# An antibody Fv at the surface of PrtN

## The starting interface

The starting design is an antibody Fv that sits across a short helix and neighbouring loops of the pyocin activator protein PrtN from Pseudomonadota.

Target sequence: MPRPARPASPAPDTPPSTTVTALLAQHGAAVVPLEAVRESLFAHLSRDVFKRRLLAGDFPLPVLRADDSQKAALGVHIDDLAAFIDARRAEAQKELAQIMR

Starting design: VH: EVQLQESGAELVRPGTSVKMSCKAAGYTFTNYLMGWVKQRPGHGLEWIGDIFPGKNIKNYNEKFKGKATLTADTSSSTAYMQLSSLTSEDSALYYCARLPYSSEDKSAYWGQGTLVTVSA VL: DIVMTQSPASLSASVGETVTITCRASENVLDFLTWYQQKQGKSPQLLVYNADNLAEGVPSRFSGSGSGTQFSLKINSLQPEDFGSYYCQHSFRFPVTFGTGTKLEIK

Predicted starting complex, target first:
């Protein structure tokens, strides 16, 4: 029987990133509801626009349900959300370094 | 080696406050949540809350809001919990713990416990 | 709050027997389920993380299984050092809650 999907994990023996710890502390959950993700990172998008684009795959954020029910709340695993944030931070740092050259 | 060393037992009177400590060693204190857990005979284990010392973010079980106050001193790698307005219901063993919160946490560490006895 | 219910509350078994302890969550916690052993007078010790992964140093006679709302801890070939209390814990969201506990007594 397949388990509910979970995001790809980093290599074994890697400690949790400080971004993961901060997200857990901030949201209090391992799966962050879509509206909380929107309010935190995508406040410039309406609820309907954000959901549509997220489910269409416009952002590298896997969406999961708490169970297989159509009524189950949708969310993003904190590992995936942390990876998204860390990737955006890395790109921003690269852009800043280029500007300051 | 990760170690959590808690402060010694407390015998206190009802209506007073008590503050206990948990000194962490062997890991980067500011990178992990520090949890607090209450244990009474016949009542099992109850999560009180946690603190993320790196960002000073605190989370409380609703049952313990107003009872427990969590703080941390990053310079000494020490977490603190204060219990206020003590009653006999607060007599318990209190653990600090670095609990496995994410799918990548493969370990847990617990202090030895601080026994609090509230006696008239 | 997510309620974690363990069964049985207590059990007695002989050395060499196989026992199974169950933990039921009132809501789906995926695989964010941890098992602890607590021996008398000691702090809880991690046995299983993420439902079915044995912690470092835990004997292979222990195994965890389950996902969602139903979880089990199985102890094959029970040893004298296995008596004590066992607790499940979810970490799916705050507040973190622990199971009601299972006391294992060795005959």
């Amino acid at each position: 029987m397949p388990r509910p999907a979970r995001p790809a994990s980093p290599a074994p023996d890697t400690p949790p990133s400080t971004t993961v710890t901060a997200l857990l502390a901030q949201h209090g959950a391992a799966v962050v509801p879509l509206e909380a993700v929107r309010e935190s990172l995508f406040a410039h998008l309406s609820r309907d626009v954000f959901k549509r684009r997220l489910l269409a795959g416009d952002f590298p954020l896997p969406v999961l349900r708490a169970d297989d029910s159509q009524k189950a709340a949708l969310g993003v695993h904190i590992d995936d959300l942390a990876a998204f944030i860390d990737a955006r931070r890395a790109e921003a740092q690269k852009e800043l370094a280029q500007i300051m050259r | 080696e990760v170690q959590l060393q808690e402060s010694g037992a407390e015998l206190v009177r009802p209506g007073t406050s008590v503050k206990m400590s948990c000194k962490a060693a062997g890991y980067t204190f500011t990178n992990y949540l520090m949890g607090w857990v209450k244990q009474r005979p016949g009542h099992g284990l109850e999560w009180i809350g946690d603190i993320f010392p790196g960002k000073n973010i605190k989370n409380y079980n609703e049952k313990f809001k107003g009872k427990a106050t969590l703080t941390a001193d990053t310079s000494s790698s020490t977490a603190y919990m204060q219990l206020s307005s003590l009653t006999s219901e607060d007599s318990a063993l209190y653990y600090c713990a670095r609990l496995p919160y994410s799918s990548e946490d493969k370990s847990a560490y617990w202090g030895q416990g601080t026994l609090v006895t509230v006696s008239a | 709050d997510i309620v974690m219910t363990q069964s049985p509350a207590s059990l007695s078994a002989s050395v060499g027997e196989t026992v199974t302890i169950t933990c039921r969550a009132s809501e789906n916690v995926l695989d964010f389920l941890t098992w602890y052993q607590q021996k008398q007078g000691k702090s809880p010790q991690l046995l299983v993380y993420n439902a079915d992964n044995l912690a470092e140093g835990v004997p292979s006679r222990f195994s965890g299984s389950g996902s969602g709302t139903q979880f089990s801890l199985k102890i094959n070939s029970l040893q004298p050092e296995d008596f004590g209390s066992y607790y499940c814990q979810h970490s799916f969201r705050f507040p973190v809650t622990f199971g009601t506990g299972t006391k294992l007594e060795i005959k």

Numbering is sequential along each chain, following no antibody scheme. Binder residues are labelled VH or VL, and all others belong to the target. The structures and every effect on binding are computational predictions, not measurements.

VH Leu33, VH Phe52, VH Ile57 and VH Tyr101 cover the target helix from Thr21 to Ala25. Hydrogen bonds join the VH Asn31 backbone to Thr21, VH Asn59 to the Ala25 backbone, and VH Ser103 to Asp79. CDR-L3 follows the stretch from Gly28 to Val31, while VL Asp31 and VL Asp52 form salt bridges near the target's N-terminus. Each candidate is compared with the parent sequence, the best design so far.

## The helix face and adjoining loop

The first candidate combines VH L33M + VH S103I + VL F94G, and computed binding falls steeply. No reliable pose emerges, so only the old contacts offer clues. Isoleucine cannot keep the serine's hydrogen bond to Asp79, glycine removes a ring that lay against Leu24 and Gly28, and methionine reshapes the surface facing Thr21 and Leu24. Any of these could contribute.

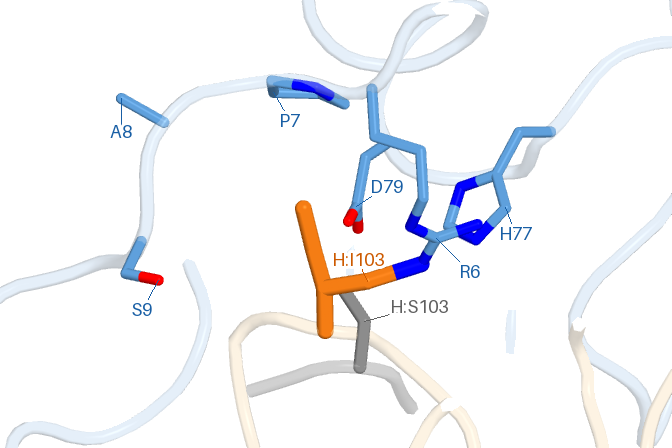
VH S103I is shown near target Arg6 to Ser9, His77 and Asp79, with the old side chain gray, the new one orange and the target residues blue. Dashes in these pictures mark polar contacts in a single prediction; only those that persist from model to model count as bonds in the text.

With VH N31E + VH E104S, computed binding stays about level. VH residue 31 loses contact with Thr18 but keeps its hydrogen bond to Thr21, which uses the backbone. VH residue 104 trades a faint touch on Thr14 for contact with Pro10. Neither substitution is kept.

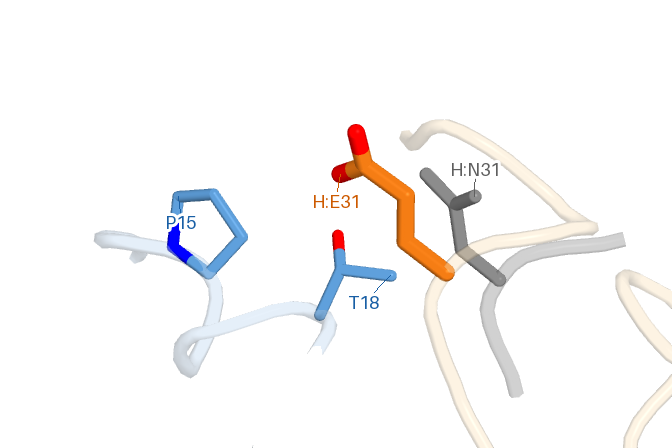
VH N31E is shown with target Pro15 and Thr18.

VL F92Y leaves computed binding essentially unchanged and is not adopted. Both rings rest on Val31, and the backbone hydrogen bond with Ala30 persists, so the added hydroxyl appears to contribute little.

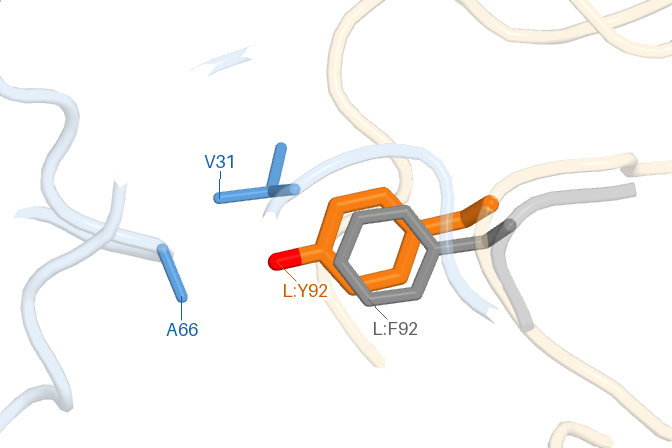
VL F92Y appears beside target Val31 and Ala66.

VH Y32A makes little difference to computed binding. The tyrosine only grazes Pro15, Pro16 and Thr21, and alanine still brushes Thr21. The ring seems dispensable in this pose, although the parent sequence retains it.

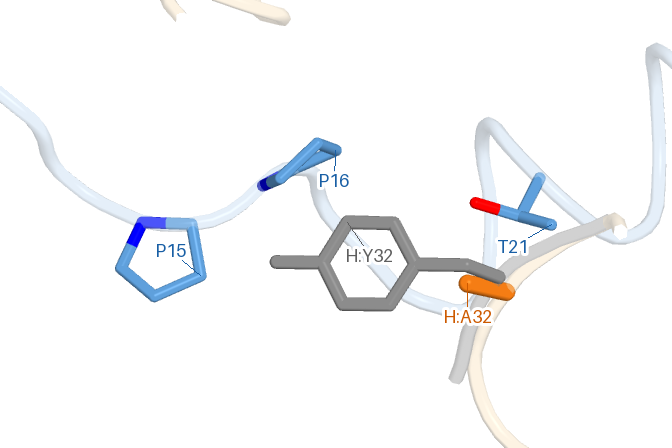
VH Y32A is drawn with target Pro15, Pro16 and Thr21.

With VL S91L, computed binding goes up. Serine and leucine both make only marginal contact with Ala30, so the contacts do not explain the gain. The larger nonpolar side chain might steady CDR-L3 within the Fv. This candidate becomes the parent sequence.

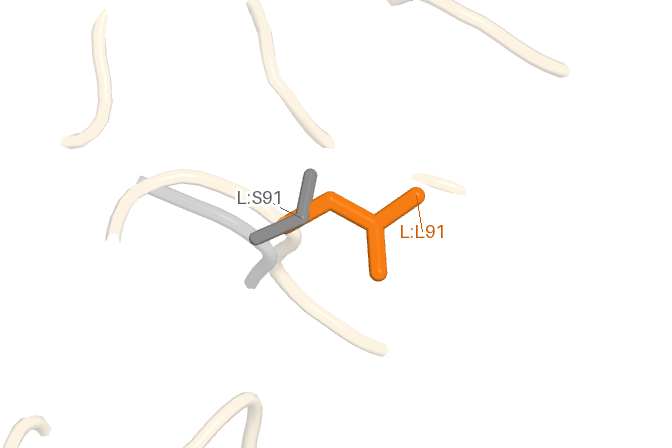
VL S91L is shown with no target residue near enough to draw.

VH L33N + VH I57L + VH S103V sends computed binding sharply down, and the complex cannot be modelled with confidence. Asparagine puts a polar amide where leucine met Thr21 and Leu24, the side chain that faced Ala25 changes its branching, and valine has no hydroxyl for Asp79. As in the first candidate, VH positions 33 and 103 change together, so their effects cannot be separated.

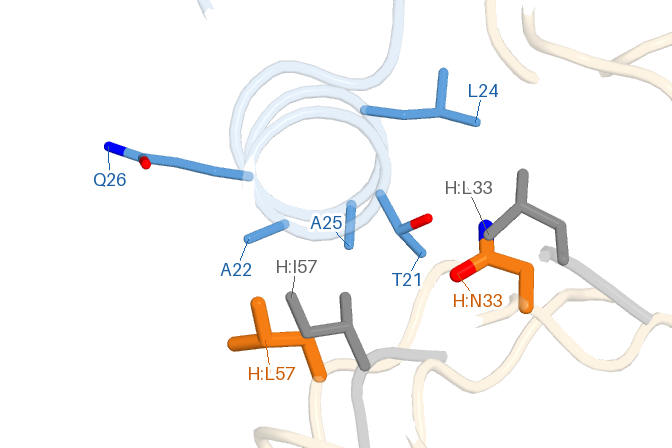
VH L33N + VH I57L is shown against target Thr21, Ala22, Leu24, Ala25 and Gln26.

## CDR-H3 and its neighbours

For VH Y101F + VH D105H, computed binding goes down. The pose shifts, with VH Phe101 reaching beyond Leu24 to Gly28 and Ala29, and VH His105 meeting Pro16 where aspartate had no stable partner. VH Arg98 gains a salt bridge with Asp13, and CDR-L1 reaches Leu64 and Leu74. However, VH Asn31 lets go of Thr18 and Thr21, and VH Leu33 leaves Thr21. New contacts evidently do not guarantee a better interface, and the candidate is dropped.

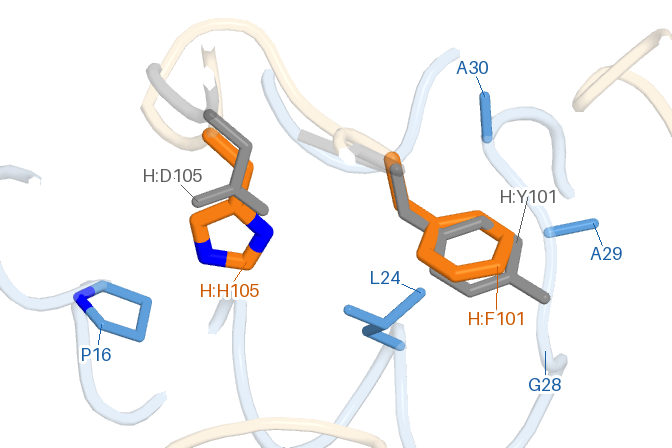
VH Y101F + VH D105H is shown near target Pro16, Leu24, Gly28 and Ala29, with the old binder laid onto the new pose.

VH Y101F + VH S103R + VL L30A raises computed binding. Where serine bonded to Asp79, VH Arg103 lies along His77, makes a backbone hydrogen bond to Asp79 and forms a salt bridge with Asp80. VH Phe101 adds Ala29 to its Leu24 contact, and VL Ala30 gives up the leucine's slight contact with Val31 and Ala66.

The pose shifts here too, bringing VH Leu33 to Gly28, VH Lys55 to Thr21 and VL Asn28 to Leu74, while VH Asn31 and VH Leu33 leave Thr21. A long, positive side chain suits the acidic patch and is a plausible source of the gain, though no candidate isolates it. All three substitutions enter the parent sequence.

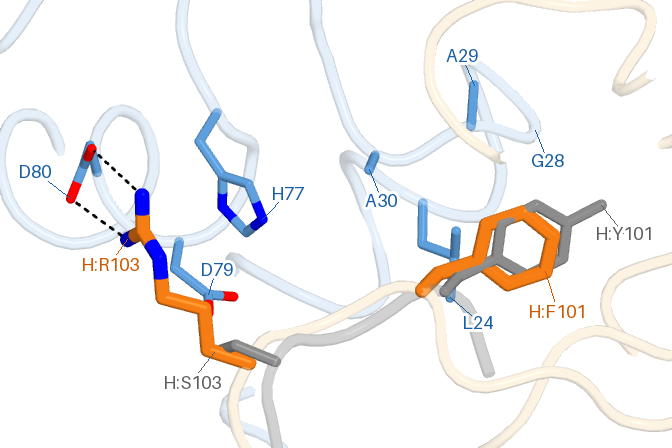
VH Y101F + VH S103R is shown near target Leu24, Ala29, His77, Asp79 and Asp80, with the old binder laid onto the new pose.

Under VH N31D + VH F52Y + VH F101Y, computed binding drops a long way. VH residue 31 exchanges contact with Pro16 for the earlier backbone bond to Thr21, the ring at VH 52 trades Leu24 for Ala22, and VH Tyr101 loses Ala29. Other starting contacts return as the Fv moves, and VH Arg103 loses its salt bridge with Asp80. This suggests that the substitutions together undo the favourable shift.

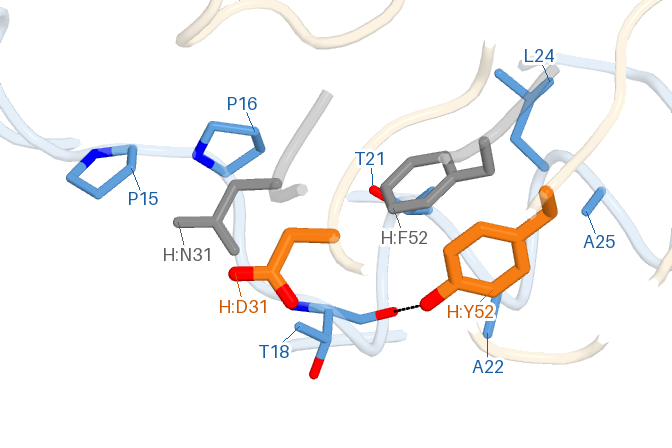
VH N31D + VH F52Y appears with target Pro16, Thr18, Thr21, Ala22, Leu24 and Ala25.

## Around target Gly28

The candidate VH D50P + VL F92M + VL F94H lowers computed binding greatly, although the local contacts change little. Proline loses the aspartate's faint touch on Gly28, VL Met92 keeps Val31 and Leu74 while adding Leu64, and VL His94 still meets Gly28. Elsewhere, VH Leu33 moves from Gly28 to Thr21 and Ala25, VH Phe52 loses Ala25, and VH Lys55 loses Thr21. Proline may distort the base of CDR-H2, or the replacements for the phenylalanines may fit less well.

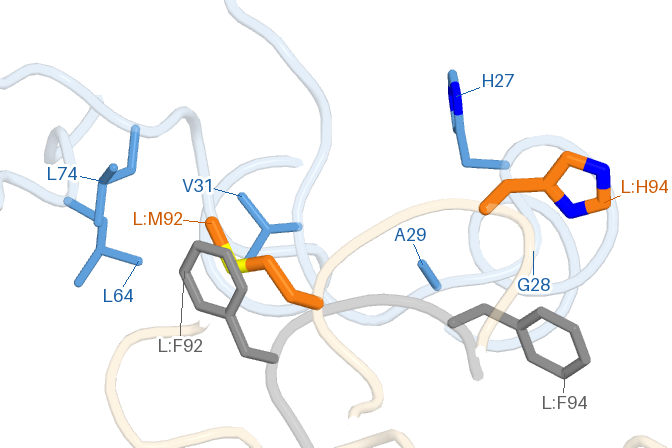
VL F92M + VL F94H is drawn with target Gly28, Val31, Leu64 and Leu74.

With VH L33I alone, computed binding declines. Isoleucine keeps Leu24 but meets Ala25 in place of Gly28, and VH Lys55 comes off Thr21. Leucine and isoleucine have similar size and hydrophobicity, so shape probably matters here. Leucine stays.

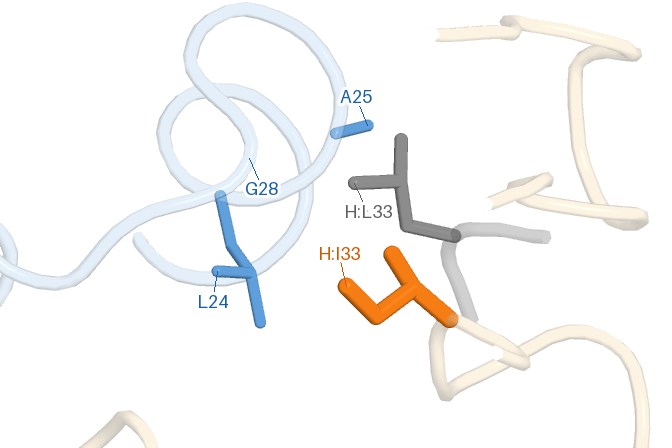
VH L33I is shown beside target Leu24, Ala25 and Gly28.

## The rim and the surface around target Ala30

VH D105H, now on its own, brings computed binding down. Neither residue has a lasting contact with the target, though VH Lys55 again loses Thr21. The effect is presumably indirect, perhaps through the conformation of CDR-H3, and may also have contributed to the earlier decline alongside VH Y101F.

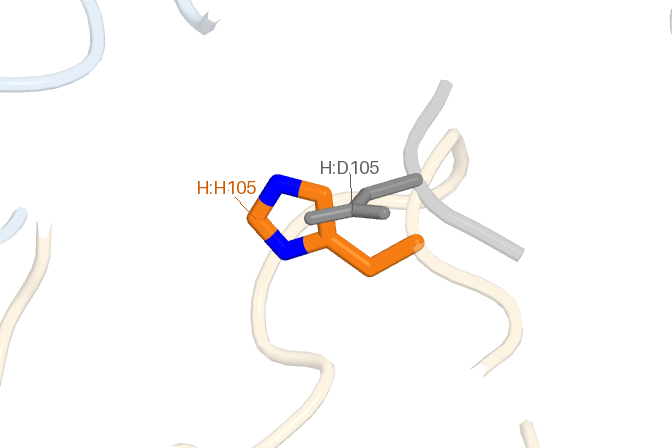
VH D105H is shown with no target residue within drawing range.

When VH S102T + VL F32I is introduced, computed binding rises. Threonine remains at the edge of His77, Ile78 and Asp79 and now also brushes Val20. VL Ile32 keeps Ala30 but gives up the ring's contacts with Val31, Leu64 and His77. The contacts offer no clear explanation, although a smaller side chain might relieve crowding near His77. Both substitutions are carried forward.

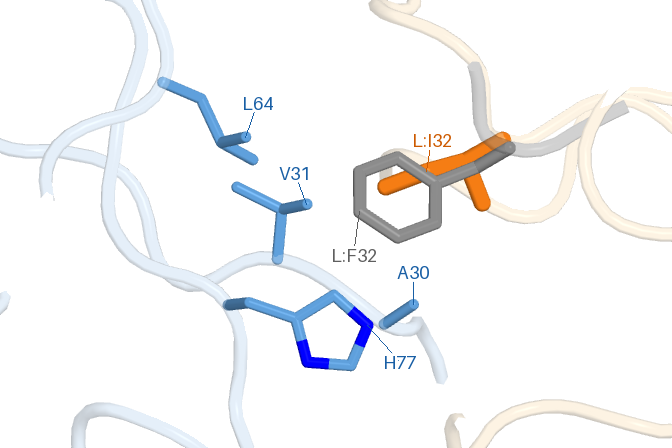
VL F32I appears with target Ala30, Val31, Leu64 and His77.

After VL D52N, computed binding holds roughly steady. The aspartate paired with Arg3 in the starting design, but it has no stable target contact in the present parent sequence, and asparagine finds none either. The charge seems unimportant in this pose, and the substitution is not kept.

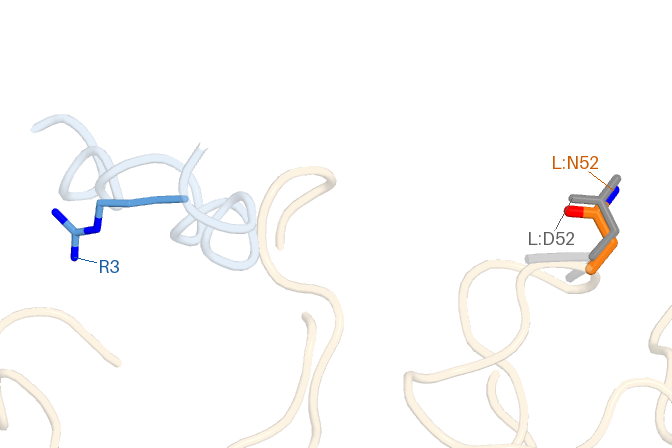
VL D52N is drawn with target Arg3.

VL L91R reduces computed binding. Both residues make the backbone hydrogen bond with Ala30 that this position has by now acquired, so target contacts do not account for the loss. Leucine has fared better than both serine and arginine, which suggests a preference for a nonpolar side chain here.

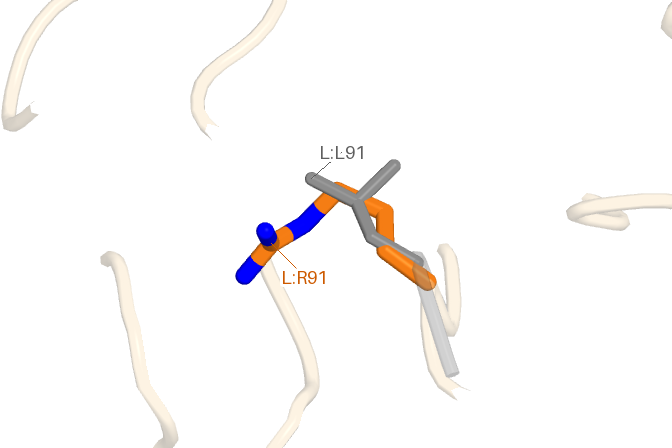
VL L91R is shown with no target residue close enough to include.

## What the PrtN surface asks of a binder

The best design carries VH Y101F + VH S102T + VH S103R + VL L30A + VL F32I + VL S91L. Its computed binding is far above that of the starting design, and its interface is predicted with confidence.

Final design: VH: EVQLQESGAELVRPGTSVKMSCKAAGYTFTNYLMGWVKQRPGHGLEWIGDIFPGKNIKNYNEKFKGKATLTADTSSSTAYMQLSSLTSEDSALYYCARLPFTREDKSAYWGQGTLVTVSA VL: DIVMTQSPASLSASVGETVTITCRASENVADILTWYQQKQGKSPQLLVYNADNLAEGVPSRFSGSGSGTQFSLKINSLQPEDFGSYYCQHLFRFPVTFGTGTKLEIK

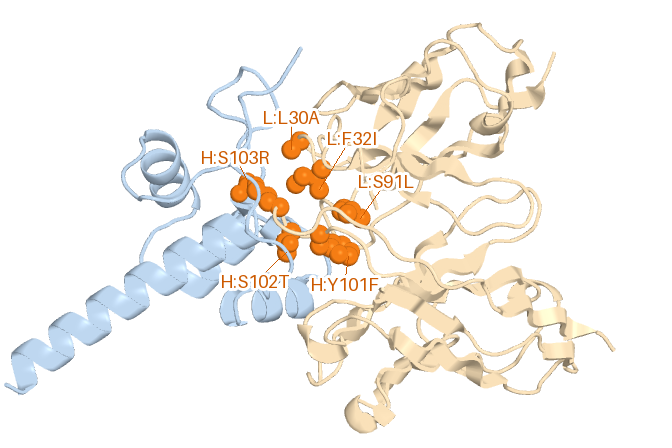
The final complex is shown with the target pale blue, the binder pale orange and the side chains that differ from the start as orange spheres.

The predictions favour a nonpolar surface over target Thr21 to Ala29, supplied by VH Leu33, VH Phe52, VH Ile57 and VH Phe101, with VH Asn59 bonding to the Ala25 backbone. Beside His77, Asp79 and Asp80, they favour a long, positive side chain at VH 103, although the evidence for arginine and for VH Phe101 comes from combined substitutions. Along Gly28 to Val31, the preferred design makes backbone hydrogen bonds through VL Leu91 and VL Phe92, keeps the ring of VL Phe94, and places a compact isoleucine at VL 32.

The substitutions to avoid most clearly are isoleucine at VH 33, histidine at VH 105 and arginine at VL 91, each of which lowers computed binding alone. Combinations that replace VL Phe94, put a branched nonpolar residue at VH 103, or add hydroxyls to the rings at VH 52 and VH 101 fare much worse, though no single substitution can be blamed. Overall, the predictions appear to reward side-chain shape and the seating of the whole Fv more than added contact alone.